Biochemist: The target is an HPr domain-containing protein from Cupriavidus: MSSPHGLQGRRATRLTTTASQFECNIQLSSNDCAADAKNVSEVMRLSARAGLRLRIQASGPDESVALRVICALLTD

The starting binder is a nanobody, numbered sequentially along its chain: QLQLVESGGGLVQAGGSLRLSCTASGSVYTMGWFRQGPGKEREFVAYIYLGSGRTYYADSVKGRFTISRDNAKNTLYLQMNSLKSEDTAVYYCAADRDPRVVEIVWGKGTRVTVSS

Structure prediction before any mutation:
């Protein structure tokens, strides 16, 4: 899983814009913190607090592709 | 030890077309295309579920790019029409073998340059 520090600024906006193209619910989490991947403020807040592994969970009709796409963006 | 081999990149004028290919050496669950332009971060282009054939496109390429798969040849295609300068990038094939574990295998990339 890629570093959460890469989820600030332009990377955070790109991730949320990409996540918003999917119908499913997409959540990013690390330790006790979680963020809706479609909400840039939540994503940036998660990145600021975390320095650990990032878990991606997707639930909905396009969850499998969404998971792969988001994972690909986070891993470079 | 899945391997992906891309081909079809090259230099093309704006408004032109190219078709990219990606051949996988083994079984895959999903396949797709990503791209990375000069000085930019990698971005999603298109993806396909191999079972259902359902496709997904980034908004920036909808209506211009078409993803498809030839299951008999284990080959993924990206037909790129109405190319624009912002489509200039290295295009990467990506694949995943297992619906339960996300393990993305990447190709080495094929360069597409769109000139005006």

Structural biologist: All structures and binding outcomes here are computed predictions, not measurements.

Biochemist: The first trial makes the binder swaps Y29T, Y47D and Y56V. On the target, these tyrosines respectively touch Ser64 and Arg68; Val65, Arg68 and Val69; and Asp62 and Val65. Would I regret ordering it?

Structural biologist: Probably; predicted binding gets far worse, and no reliable pose emerges. Removing three aromatic rings likely strips packing from the target helix.

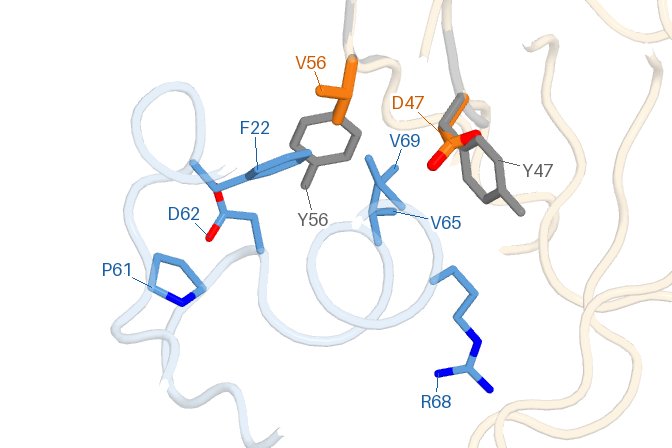
Y47D and Y56V, laid onto the earlier pose near target Asp62, Val65, Arg68 and Val69, with old side chains gray, new ones orange and target residues blue. In every panel, a dashed line is a polar contact in that particular model; the text follows the consensus of the predictions, so the two can differ.

Biochemist: Binder Tyr49 hydrogen-bonds to the backbone of target Ser64 and Val65, and binder Asp96 forms a salt bridge with target Arg68. Any benefit from Y49R with D96L?

Structural biologist: None. The pair is a large predicted liability, with no trustworthy placement. Leucine cannot keep the salt bridge, though either swap could be responsible.

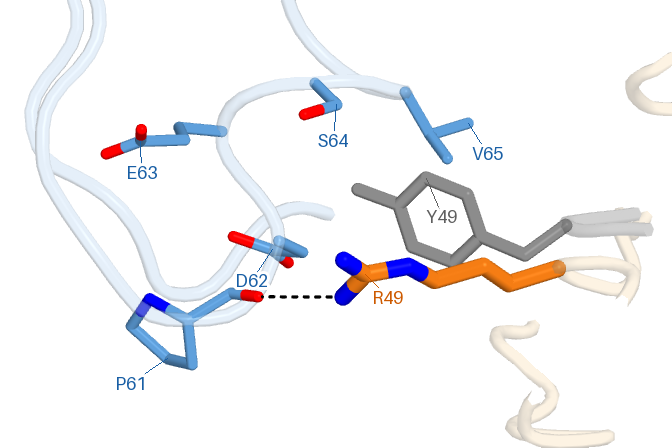
Y49R beside target Pro61 through Val65.

Biochemist: Binder Thr30 grazes target Arg68, and binder Asp98 hydrogen-bonds to it through the backbone. With T30Q and D98S, would the nanobody hold on more firmly?

Structural biologist: No, it is predicted to hold about as firmly as before. The glutamine reaches target Ser64 and Val65, and the serine keeps the backbone bond. Target Arg68 gains a bond to binder Val101 but loses packing from binder Tyr29, so the changes may cancel.

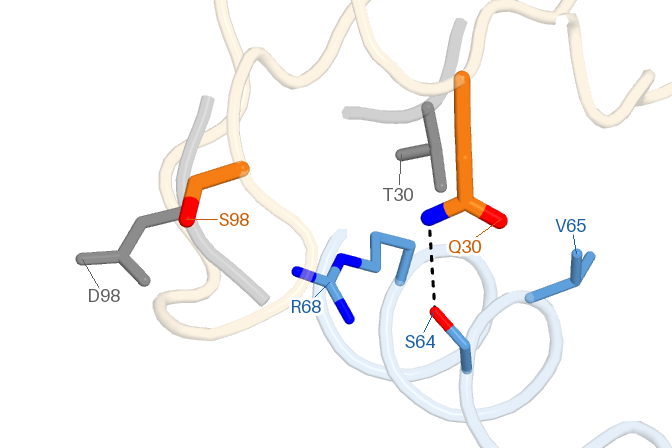
T30Q and D98S near target Ser64, Val65 and Arg68.

Biochemist: Y29S and D98Q replace the tyrosine bonded to target Ser64 and the aspartate bonded to target Arg68. Does the target get a stronger partner?

Structural biologist: No, an equivalent one, by prediction. The serine only brushes target Arg68, while the glutamine retains the backbone bond. Neither original side chain seems essential.

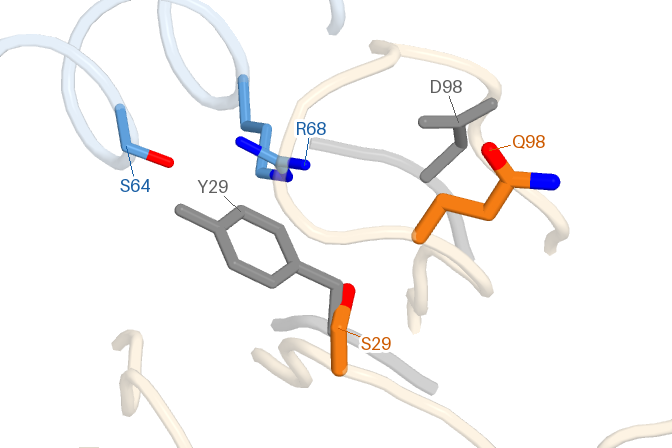
Y29S and D98Q near target Ser64 and Arg68.

Biochemist: Next come Y49V, R100D and V102L. The tyrosine lies against target Ser64 and Val65, the arginine has no lasting contact, and the valine touches target Leu67, Arg68 and Cys71. Is this likely to harm binding?

Structural biologist: No, it is predicted to be neutral. Binder Val49 and Asp100 hardly reach the target, and the leucine keeps target Arg68 and Cys71. The tyrosine's hydrogen bonds appear dispensable.

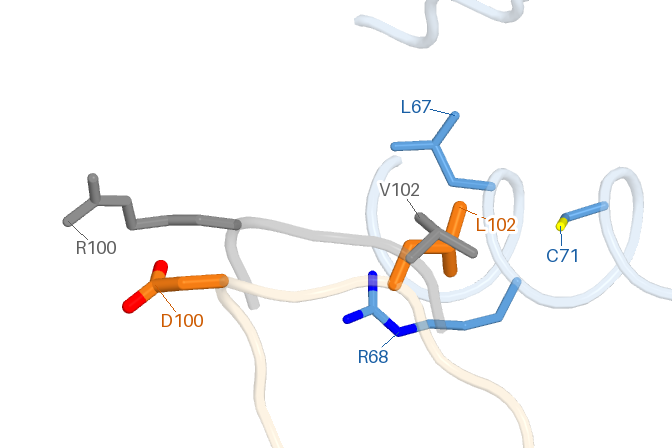
V102L and R100D near target Leu67, Arg68 and Cys71.

Biochemist: Y29F, D96E and P99Q change residues that meet target Arg68 through packing, a salt bridge and a backbone bond, respectively. Is that an order I'd regret?

Structural biologist: Probably; computed binding worsens, and the pose is uncertain. Glutamate keeps the charge, but its extra length may misplace it.

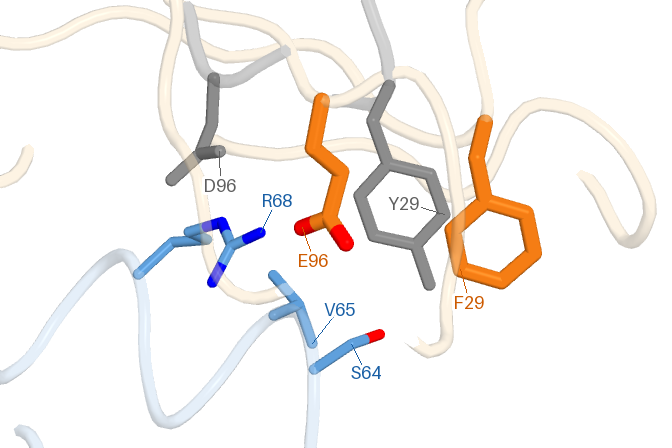
D96E and Y29F near target Ser64, Val65 and Arg68.

Biochemist: Binder Val101 skims target Arg68, while binder Ile104 rests on target Arg68 and Ala72. Anything gained from V101W with I104E?

Structural biologist: Nothing. They are a predicted liability and yield no dependable pose. A charge may sit poorly against the target's nonpolar Ala72, or tryptophan may crowd the loop.

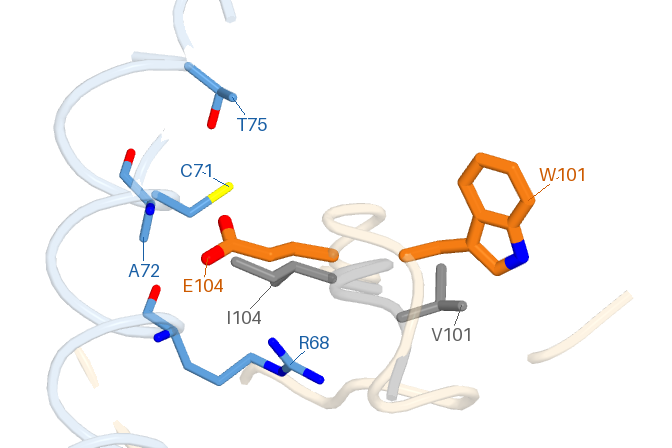
I104E and V101W near target Arg68, Cys71, Ala72 and Thr75.

Biochemist: D96E and P99L again alter the salt-bridging aspartate and backbone-bonded proline at target Arg68. Would the grip be firmer?

Structural biologist: No, less firm in the prediction, with no convincing pose. Both trials with this glutamate also remove the proline, so extra reach and lost loop rigidity remain competing explanations.

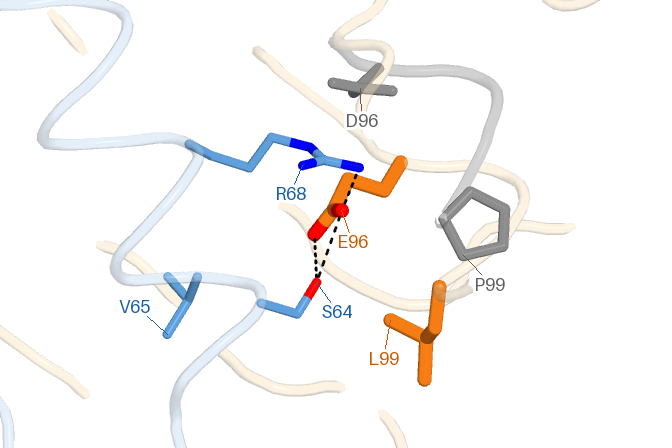
D96E and P99L near target Ser64, Val65 and Arg68.

Biochemist: Binder Tyr49 bonds to target Ser64 and Val65, and binder Arg54 just reaches target Pro61. Do Y49V and R54Y make a stronger partner than the working design, still the original?

Structural biologist: Yes, a stronger predicted partner, and both swaps carry forward. The valine grazes target Val65, the new tyrosine finds no steady contact, and binder Gly39 gains a backbone bond to target Arg10. The contacts don't readily explain the gain.

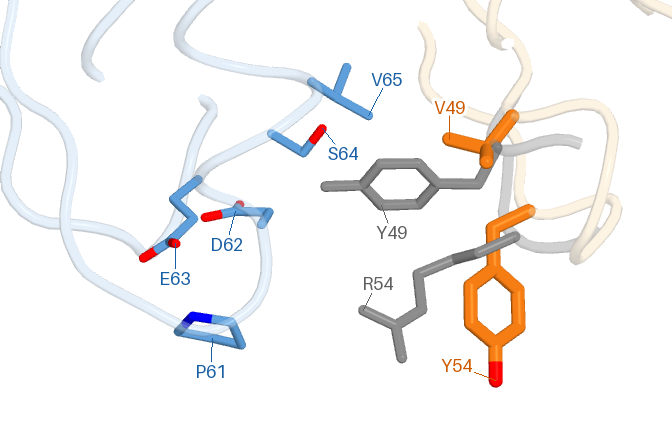
Y49V and R54Y beside target Pro61 through Val65.

Biochemist: Now Y29W, Y56M and D98Y. On the target, the first tyrosine touches Ser64 and Arg68, the second Asp62 and Val65, and the aspartate Arg68. Is harm likely?

Structural biologist: No, a benefit is predicted, and this becomes the working design. Tryptophan covers target Ser64 and Arg68, methionine shifts to target Gln21 and Phe22, and the new tyrosine keeps the backbone bond. Binder Asp59 and Val101 gain hydrogen bonds to target Gln21 and Arg68, respectively. A broader ring and a flexible nonpolar chain may fit better, though no swap is isolated.

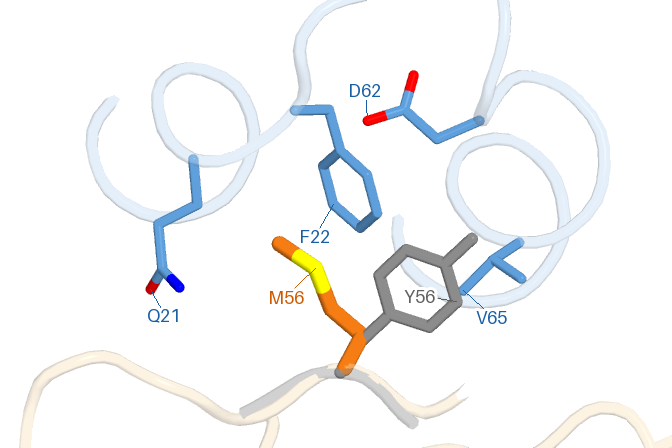
Y56M near target Gln21, Phe22, Asp62 and Val65.

Biochemist: Binder Thr55 has no regular target contact, while binder Ile104 now touches target Arg68, Cys71 and Ala72. Would I regret T55L with I104M?

Structural biologist: No, predicted binding improves, and both join the working design. Leucine makes no steady contact, and methionine keeps only target Arg68. Binder Tyr54 now leans on target Asp62, so the loop may settle differently, but that is a tentative explanation.

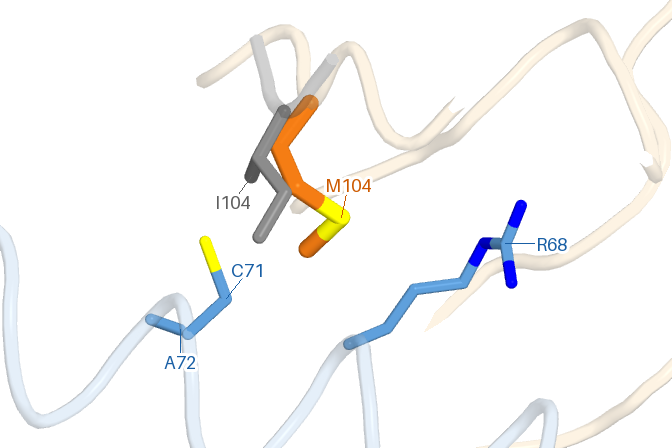
I104M near target Arg68, Cys71 and Ala72.

Biochemist: Binder Tyr47 spans target Val65, Arg68 and Val69, and binder Val102 meets target Arg68 and Cys71. Any benefit from Y47H with V102L?

Structural biologist: None; binding is expected to suffer. Leucine adds target Leu67, but histidine keeps only target Val65, and binder Val101 loses its backbone bond. V102L appears earlier in a neutral trial, which makes the smaller ring the likelier cause.

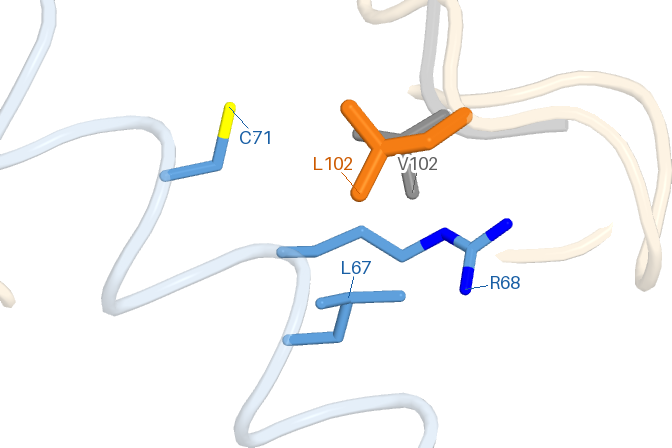
V102L near target Leu67, Arg68 and Cys71.

Biochemist: Binder Trp29 lies on target Ser64 and Arg68, and binder Met56 on target Phe22. Would reverting them, W29Y and M56Y, tighten the hold?

Structural biologist: No, the modelled hold loosens. The tyrosines recover their original contacts, but binder Tyr54 loses target Asp62 and Val65. Binder Tyr56 may compete with it for that patch.

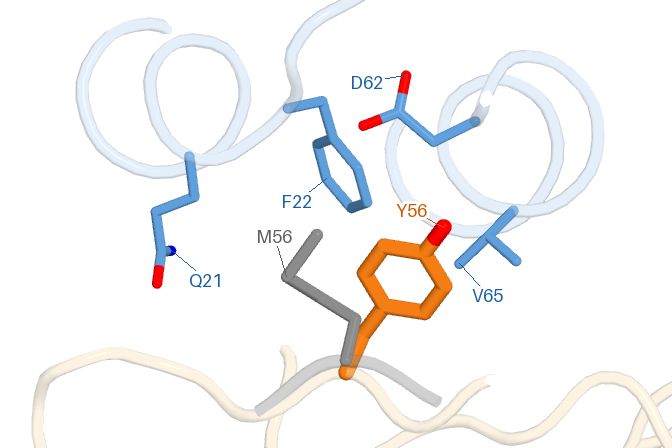
M56Y near target Gln21, Phe22, Asp62 and Val65.

Biochemist: Y47F changes the tyrosine across target Val65, Arg68 and Val69, and Y98R the one backbone-bonded to target Arg68. Is this a stronger partner?

Structural biologist: No, a weaker one by prediction. Arginine preserves the backbone bond, but phenylalanine touches only target Val65, and binder Tyr57 and Asp59 lose hydrogen bonds to target Gln21. The hydroxyl of binder Tyr47 may help seat the interface, and positive charge near target Arg68 could also hurt.

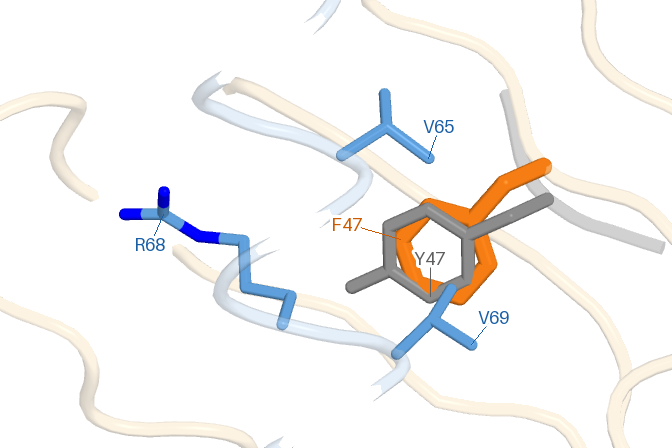
Y47F near target Val65, Arg68 and Val69.

Biochemist: Suppose Y47F, at that same patch, comes with W29Y, replacing the ring on target Ser64 and Arg68. Is that likely to be harmful?

Structural biologist: Yes, the predicted harm is large. Binder Tyr29 hydrogen-bonds to target Ser64, but phenylalanine again keeps only target Val65, and the same bonds to target Gln21 vanish. The repetition suggests Y47F contributes, perhaps compounded by losing tryptophan.

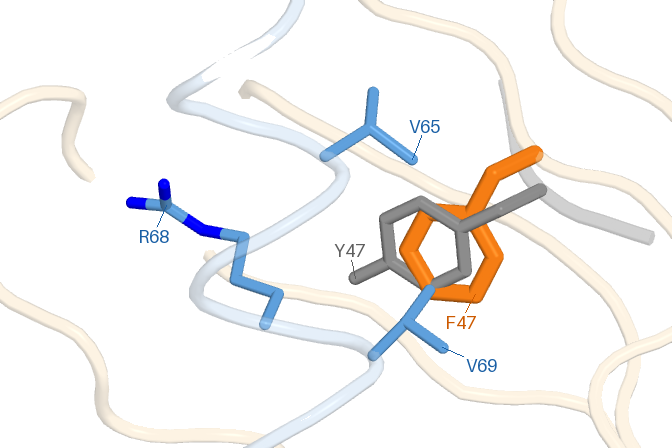
Y47F beside target Val65, Arg68 and Val69.

Biochemist: Binder Thr30 brushes target Arg68, and binder Tyr98 has its backbone bond there. Would I regret ordering T30V with Y98L?

Structural biologist: Probably; computed binding gets far worse. Valine has no steady contact, and leucine keeps the bond. Binder Tyr54 and Asp96 lose packing against target Asp62 and Arg68, respectively. The loops may shift, though the contacts hardly explain so large a drop.

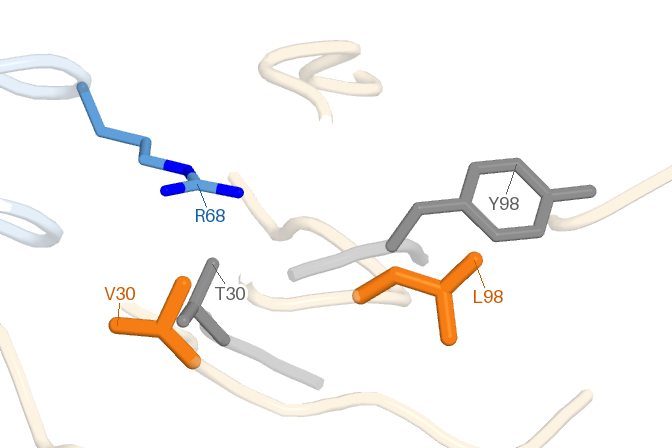
Y98L and T30V near target Arg68.

Biochemist: Which design comes out best overall?

Structural biologist: The working design carrying Y29W, Y49V, R54Y, T55L, Y56M, D98Y and I104M. It has a confidently modelled interface and is predicted to bind far better than the start: QLQLVESGGGLVQAGGSLRLSCTASGSVWTMGWFRQGPGKEREFVAYIVLGSGYLMYADSVKGRFTISRDNAKNTLYLQMNSLKSEDTAVYYCAADRYPRVVEMVWGKGTRVTVSS

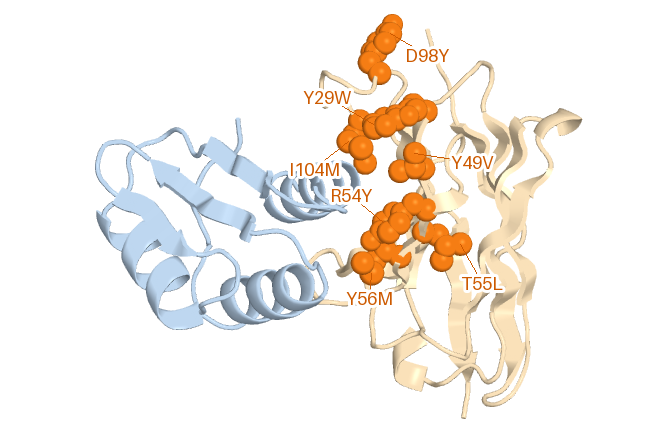
The final complex, with the target pale blue, the binder pale orange and side chains that differ from the start as orange spheres.

Biochemist: So what does this target want from a binder?

Structural biologist: The predictions favor surrounding target Arg68. The binder offers it a short acidic side chain at Asp96, packing from Trp29, Tyr47, Val102 and Met104, and backbone bonds from Tyr98, Pro99 and Val101. The binder's aromatic Phe34, Phe44, Tyr47 and Trp106 cover the nonpolar helix face formed by target Val65, Val69, Ala72 and Leu73.

Around that core, they favor aromatic binder Tyr54 against target Asp62 and Val65, flexible binder Met56 against target Phe22, and polar binder Asp59 bonding to target Gln21. Acidic binder Glu41 and Glu43 pair with target Arg11 and Arg14.

In the binder, they disfavor replacing Tyr47, even with phenylalanine, disturbing Asp96 and Pro99, and combining V101W with I104E or T30V with Y98L. Every trial changes several residues, so each single-position preference remains an inference.